The target was a bacterial YgiT-type zinc finger protein.

Target sequence: MTKPCSKCKGEMSMQILDPFHGEEGDLKLSVQQMPSLICSQGHKRFIHIEFAAQLMDLMASPETFSSIPGAAKKGLFRKHYHCPGCDVELPASPTGRETLEVVADLSNAEPFKVVIEVPVFQCSGCGKVSIHSAEESGRLAFKATEHAYRSIDIHPT

Starting binder sequence: MTEKEKKQLRALKSGRLFLKFEDAPKRIFSPEDVDEMYEEYEELFNENGLDFEEAMEEFYKNQ

A model of the two together, with the target as the first chain:
């Protein structure tokens, strides 16, 4: 038997959440089919103490963004980003988003998906797209995940 | 590595992620929820022979 709901003391059962969303800057994400413990009054809780952290670590990991090339960073004091292929300076603002589907295979849970719309910069010289870095995209995704958690008022375990 | 040391490492890893990201729990959860999280982590650390506040202060110091 799981711990009673800390808000209403009712029983909690595992349910699959409707898609929920987060964003940070130009990065957006949609968490799809994430499991949660939910009571009859609709209070939500992570299914175990490590769950929230595992998902956030996945979102922040550079490997998560490894399929999109990173820009060449130049300059000591003011950073400039250049196309990694042709070395043309990239636009100052994102020119679009690339969709990444990330499988979240967390402990003690069925796998679910996070769909991430990653801001990208299209090279004016060769037309290829890149991100600034996997580290920057990970920081945005981490914050977007915080926003997503807040948006559904999910509670720790 | 001993089984005790493996359990201690798992506990540290669980707490470290949230603290590494600048008090993420405080940005996500209510103060009441953060207090509950702290109590659960403190219990987990104590069960594995660790003091949660000491481990977290050492973590911050050695970042």
């Amino acid at each position: 038997m799981t711990k009673p709901c800390s808000k209403c003391k009712g029983e909690m059962s595992m349910q699959i959440l409707d898609p929920f969303h987060g964003e940070e800057g130009d990065l957006k994400l949609s968490v799809q089919q994430m499991p949660s413990l939910i009571c009859s009054q609709g209070h939500k809780r992570f299914i175990h103490i490590e769950f929230a952290a595992q998902l956030m670590d996945l979102m922040a990991s550079p490997e998560t963004f490894s399929s999109i090339p990173g820009a060449a960073k130049k300059g000591l004091f003011r950073k400039h980003y250049h196309c990694p292929g042709c070395d043309v300076e990239l636009p100052a603002s994102p020119t679009g988003r690339e969709t990444l589907e990330v499988v979240a295979d967390l402990s003690n849970a069925e796998p679910f998906k996070v769909v991430i719309e990653v801001p990208v910069f299209q090279c004016s010289g060769c037309g290829k797209v890149s991100i600034h870095s996997a580290e920057e995209s990970g920081r945005l995704a981490f914050k977007a995940t915080e926003h997503a958690y807040r948006s559904i008022d999910i509670h720790p375990t | 590595m001993t089984e005790k040391e493996k359990k201690q490492l798992r506990a540290l890893k669980s707490g470290r992620l949230f603290l590494k990201f600048e008090d993420a729990p405080k940005r996500i959860f209510s103060p009441e929820d953060v207090d509950e999280m702290y109590e659960e982590y403190e219990e987990l650390f104590n069960e594995n022979g660790l003091d949660f506040e000491e481990a977290m202060e050492e973590f911050y110091k050695n970042q």

All structures and effects on binding described here were predicted computationally, not measured in a laboratory.

## Mutant 1: F21->G and E40->Y

The F21->G and E40->Y substitutions together greatly reduced predicted affinity for the target. In the starting design, the first baseline, F21 on binder helix 1 packed against target F142. E40 on helix 2 formed a salt bridge with target K3 and touched I49 and T157. The mutant, lacking both the ring and the charge, had no reliable bound structure, and neither mutation could be blamed alone.

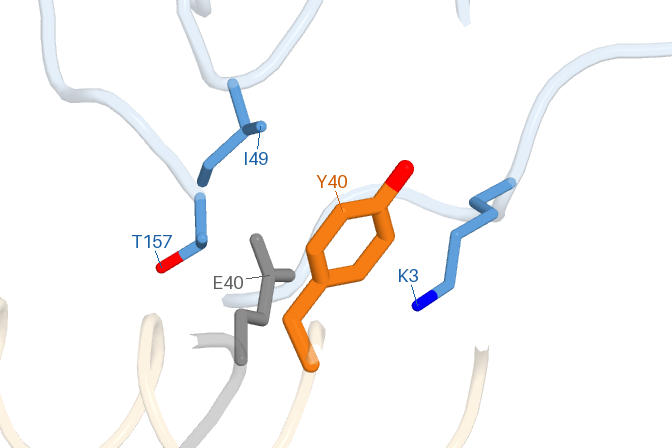
E40->Y beside target K3, I49 and T157, with the old side chain gray, the new one orange and target residues blue. Only one of the repeated predictions is pictured each time, with dashes for its possible hydrogen bonds; the text goes by what most predictions agree on, which may be fewer bonds.

## Mutant 2: R27->Y

R27->Y sharply weakened predicted binding. R27, on helix 1, had paired with target E146, although it also lay near the like charge of K143. With tyrosine, the binder could not be placed confidently. The salt bridge was probably worth more than the repulsion cost.

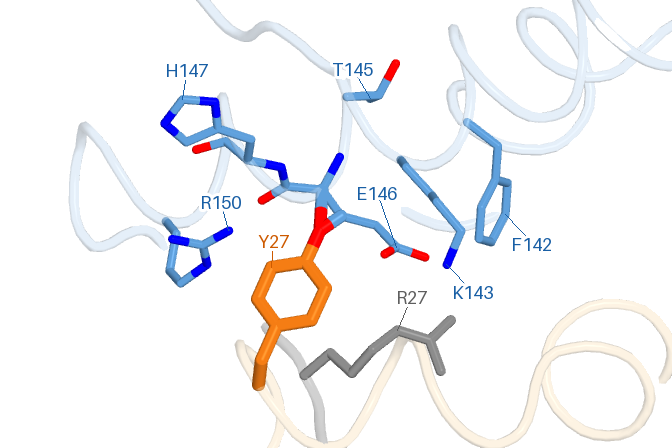
R27->Y with target F142, K143, E146 and R150.

## Mutant 3: D33->E

Here D33->E lowered computed binding substantially. D33, on helix 2, had formed a salt bridge with target K7, hydrogen-bonded to H155 and rested against H155 and P156. Glutamate kept the charge but gave no dependable complex, suggesting that its extra methylene did not fit.

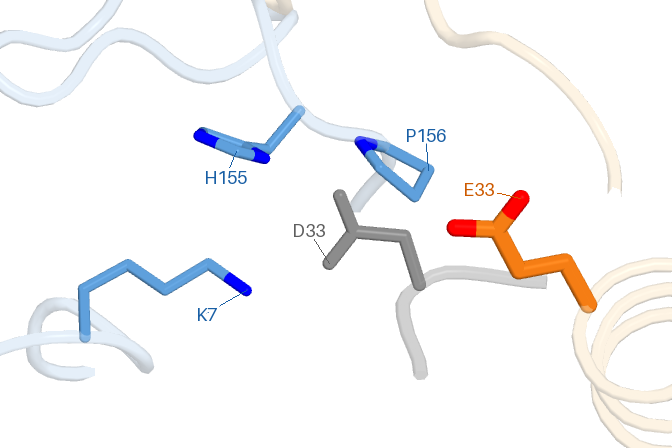
D33->E, laid onto the earlier design's pose, with target K7, H155 and P156.

## Mutant 4: D33->A

The modelled grip of the D33->A variant on the target tightened greatly. Alanine gave up the salt bridge and hydrogen bond but still nestled against target H155 and P156. Binder E40 traded packing on T157 for a hydrogen bond to it, and binder F29 lost touch with H155.

The site seemed to prefer a small, uncharged group, perhaps because stripping water from a carboxylate cost more than its polar contacts repaid. This mutant became the baseline.

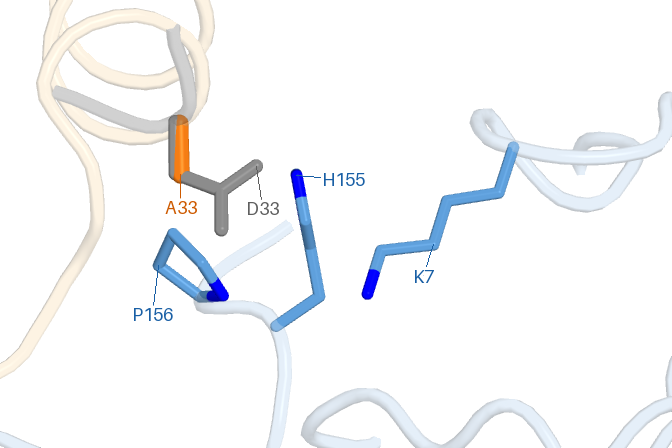
D33->A with target K7, H155 and P156.

## Mutant 5: P25->L

The P25->L substitution enhanced predicted affinity. Proline, on helix 1, had made no lasting target contact, whereas leucine reached target M56. Binder F29 gained contacts with A52 and I154, and binder M37 with T157, while A33 lost H155. Replacing a rigid proline may have helped the neighbouring residues settle against the target. The mutation was carried forward.

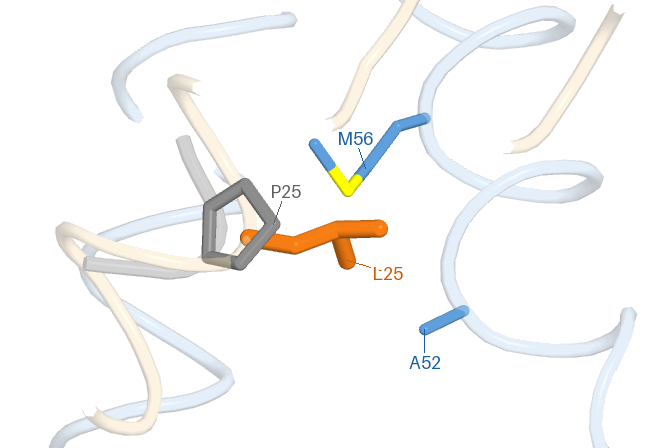
P25->L with target A52 and M56.

## Mutant 6: Y60->F

Y60->F had essentially no effect on predicted binding. Neither ring at this helix 3 position touched the target consistently, so removing the hydroxyl broke no interface contact. The baseline kept tyrosine.

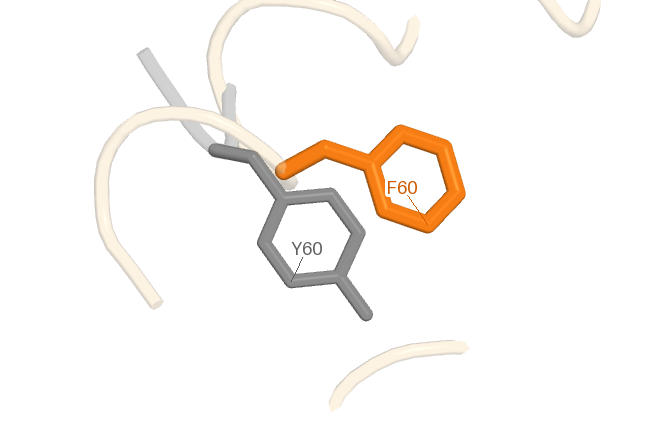
Y60->F, with no target residue close enough to draw.

## Mutant 7: Y41->M

Here Y41->M lowered modelled binding. Methionine on helix 2 lay against target I49, as tyrosine had, and binder R10 even gained a salt bridge with target E50. These contacts did not explain the decline, though a flexible chain may have replaced tyrosine imperfectly. Y41 stayed.

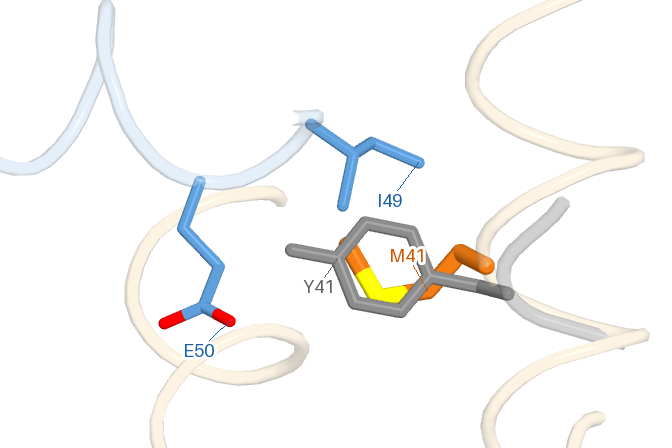
Y41->M with target I49 and E50.

## Mutant 8: K4->E and F21->Y

The grip of the K4->E, F21->Y variant was predicted to tighten. Binder position 4 made no regular target contact with either charge. In the baseline, F21 lay against target A53, M56, D57 and F142. Tyrosine kept all but M56 and added a hydrogen bond to D57.

A ring tipped with a hydroxyl plausibly suited this nonpolar patch edged by an acid, but a contribution from K4->E could not be excluded. Both mutations entered the baseline.

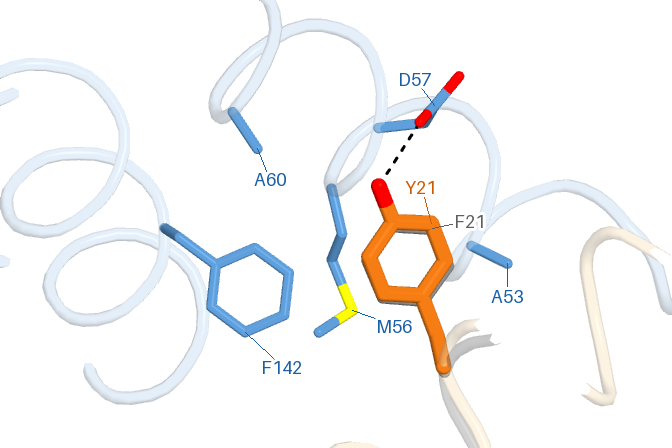
F21->Y with target A53, M56, D57, A60 and F142.

## Mutant 9: K7->A and N62->E

The K7->A and N62->E substitutions were roughly neutral with respect to predicted affinity. Binder positions 7, on helix 1, and 62, on helix 3, had no persistent target partner before or after. Neither mutation was retained.

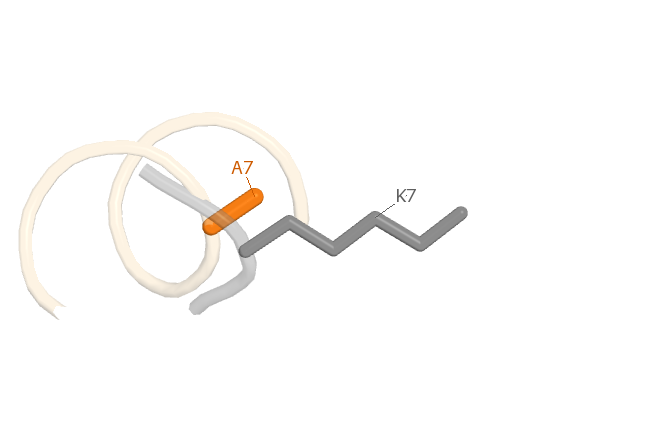
K7->A, with no target residue near enough to show.

## Mutant 10: E40->R

E40->R weakened computed binding. Glutamate had paired with target K3 and both touched and hydrogen-bonded to T157. Arginine still reached I49, but it lost T157 and put a positive charge beside K3, while binder M37 slipped off I49. Turning attraction into repulsion was the likely cause, and the baseline kept E40.

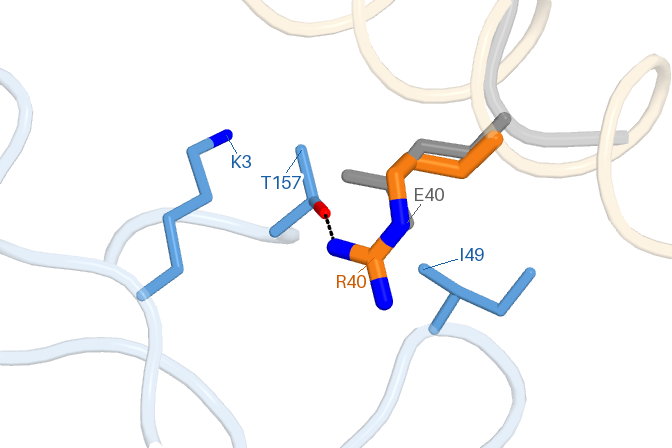
E40->R with target K3, I49 and T157.

## Mutant 11: M56->K and E57->K

Here the binder mutations M56->K and E57->K kept predicted binding about steady. Both helix 3 positions remained outside the interface. Binder F29 lost its contact with target A52, apparently at little cost. The baseline was unchanged.

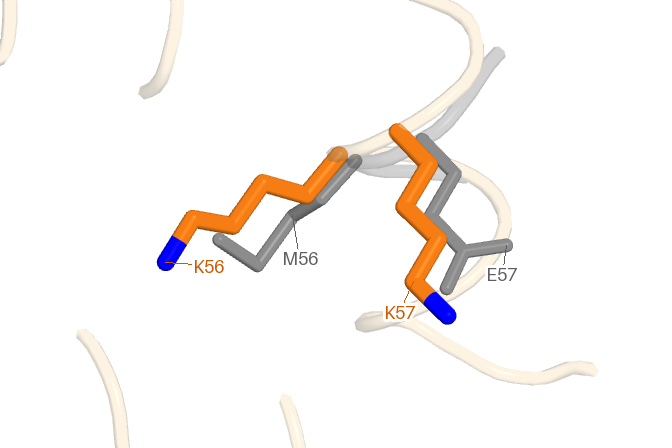
Binder M56->K and E57->K, with no target residue close enough to draw.

## Mutant 12: L17->N and M37->L

The predicted grip of the L17->N, M37->L variant loosened. L17, on helix 1, had lain against target A53, Q54 and D57, which the polar asparagine only grazed. M37, on helix 2, had spanned target I49, P156 and T157, and the shorter, branched leucine missed P156. Binder F29 also lost A52. Poorer packing at either mutated site could have been responsible, and both mutations were dropped.

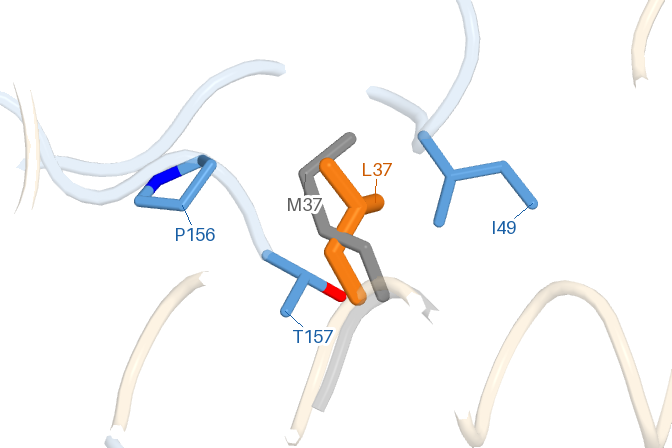
M37->L with target I49, P156 and T157.

## Mutant 13: M37->A

The M37->A substitution greatly reduced predicted affinity. Alanine lost target I49 and P156 and only brushed T157, and a new contact between binder F29 and target H155 did not compensate. A long nonpolar chain seemed necessary to bridge I49 and the target's C-terminal tail, so M37 stayed.

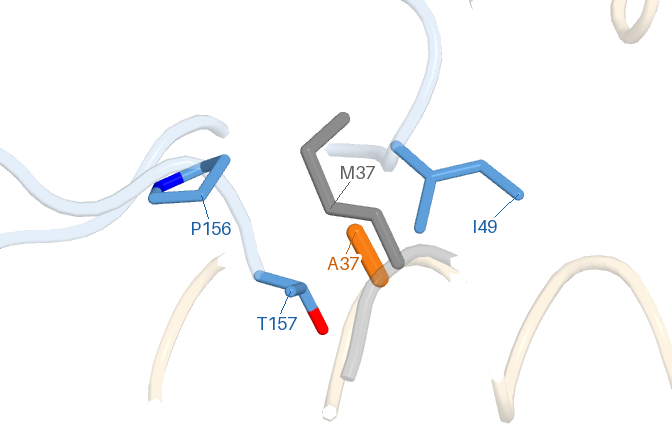
M37->A with target I49, P156 and T157.

## Mutant 14: F29->L

F29->L severely weakened modelled binding. From the loop between binder helices 1 and 2, phenylalanine had reached target F46, A52, I154 and P156. Leucine kept only P156. Target T157 also lost its contact with binder M37 and its hydrogen bond with E40, gaining one from E36 instead. Hydrophobicity alone appeared insufficient for a pocket that the broad ring had filled, and F29 was kept.

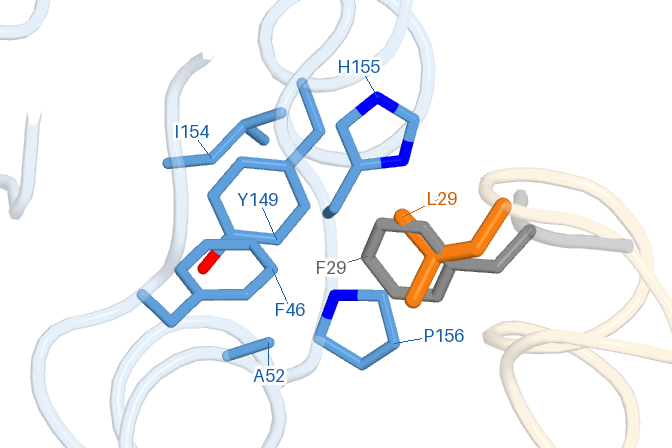
F29->L with target F46, A52, I154 and P156.

## Mutant 15: Y41->L

Here Y41->L lowered predicted binding. Like methionine, leucine preserved the contact with target I49, and binder R10 again paired with target E50. Simply covering I49 with a nonpolar group did not seem to be enough. The baseline kept Y41.

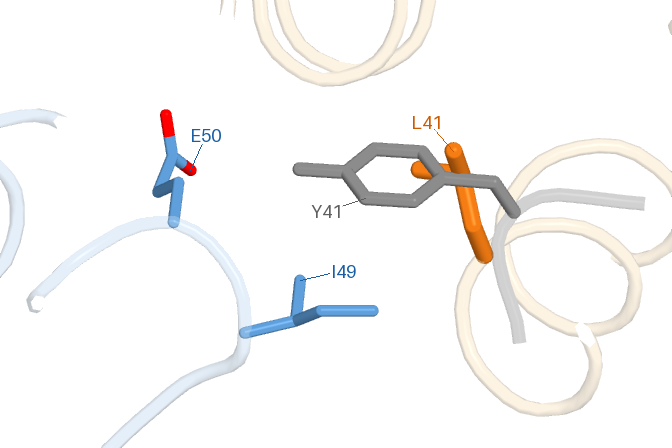
Y41->L with target I49 and E50.

## Mutant 16: Y41->F

The computed grip of the Y41->F variant loosened. The ring still met target I49, while the hydrogen bond to target T157 passed from binder E40 to E36. All three replacements for Y41 lacked its hydroxyl, which suggested that this group mattered. It made no evident hydrogen bond to the target, however, so its role remained unexplained. Tyrosine was retained.

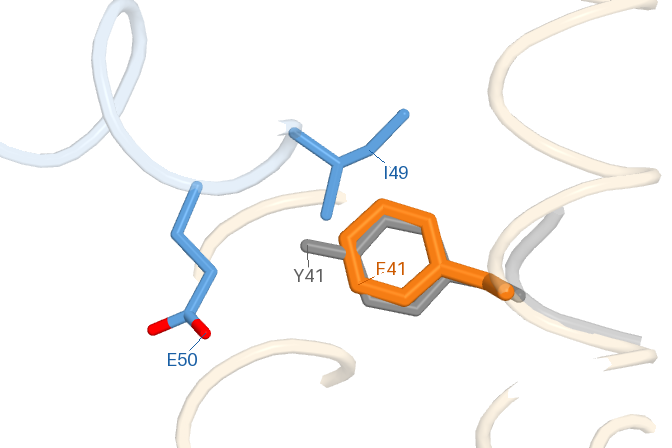
Y41->F with target I49 and E50.

## Mutant 17: L25->P and A33->E

The L25->P and A33->E substitutions together cut predicted affinity drastically. In the baseline, L25 only skimmed target A52 and M56, while A33 sat against H155 and P156. The mutant yielded no trustworthy complex. Earlier designs had docked with P25, whereas glutamate at 33 had by itself disrupted mutant 3, making it the likelier cause. Neither mutation was kept.

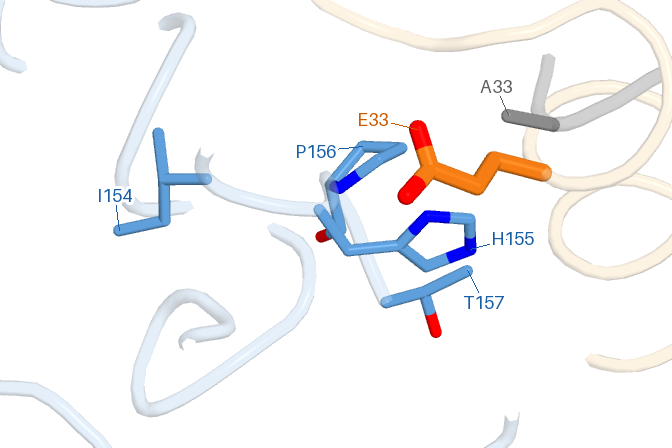
A33->E, laid onto the earlier design's pose, with target I154, H155, P156 and T157.

## Mutant 18: L17->D

L17->D greatly weakened predicted binding. Aspartate gave up leucine's packing on target A53, Q54 and D57 and placed a negative charge next to D57. Farther away, binder R27 approached the like-charged target R150, A33 lost P156, and M37 lost T157. The hydrogen bond to T157 again moved from E40 to E36, and F29 picked up H155. Lost packing and repulsion together probably shifted the whole binder. L17 stayed.

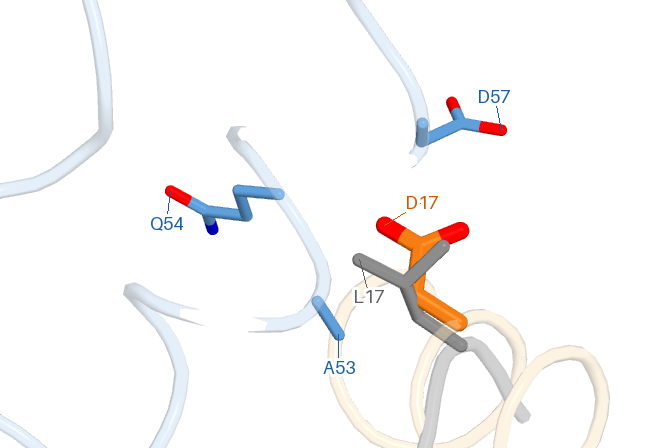
L17->D with target A53, Q54 and D57.

## The final design

The best design was mutant 8, which carried K4->E, F21->Y, P25->L and D33->A. Its interface was modelled with confidence, and it was predicted to bind far better than the starting design.

Final binder sequence: MTEEEKKQLRALKSGRLFLKYEDALKRIFSPEAVDEMYEEYEELFNENGLDFEEAMEEFYKNQ

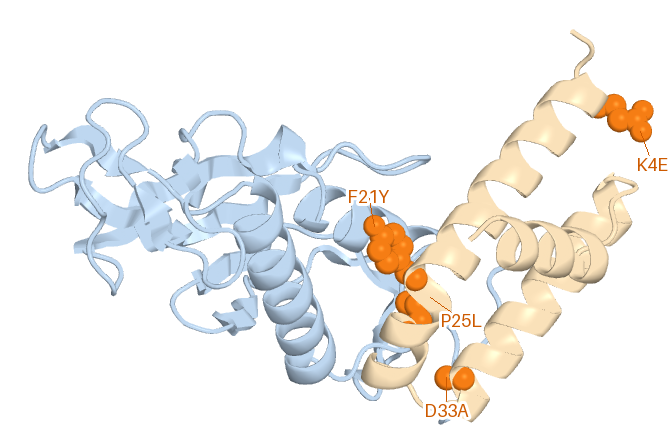
The whole final complex, with the target pale blue, the binder pale orange and side chains that differ from the start as orange spheres.

## What the target wanted from a binder

The predictions favored a nonpolar core fitted closely to the target's helices and C-terminal tail. Binder position 29 called for a large aromatic ring against target F46, A52, I154 and P156, and position 37 for a long nonpolar chain across I49, P156 and T157. Position 33 did best with little more than a methyl group against H155 and P156. Leucine was preferred at 17, over target A53, and at 25, near target M56. Tyrosine was preferred at 41, against I49, and also suited 21, between F142 and D57, although it was only tested there alongside K4->E.

Around this core, the predictions favored complementary charges, with binder R27 facing target E146 and E40 facing K3. The final model also showed binder S14 hydrogen-bonded to target E50, K20 paired with D57, A24 against F142, and I28 against M56, E146 and Y149, though none of these was varied.

The changes to avoid were an acid at 17 or 33, a positive charge at 40, loss of the arginine at 27 and smaller side chains at 29 or 37. Even conservative replacements for Y41 lowered predicted binding, while the mutations tried on helix 3, away from the target, made little difference.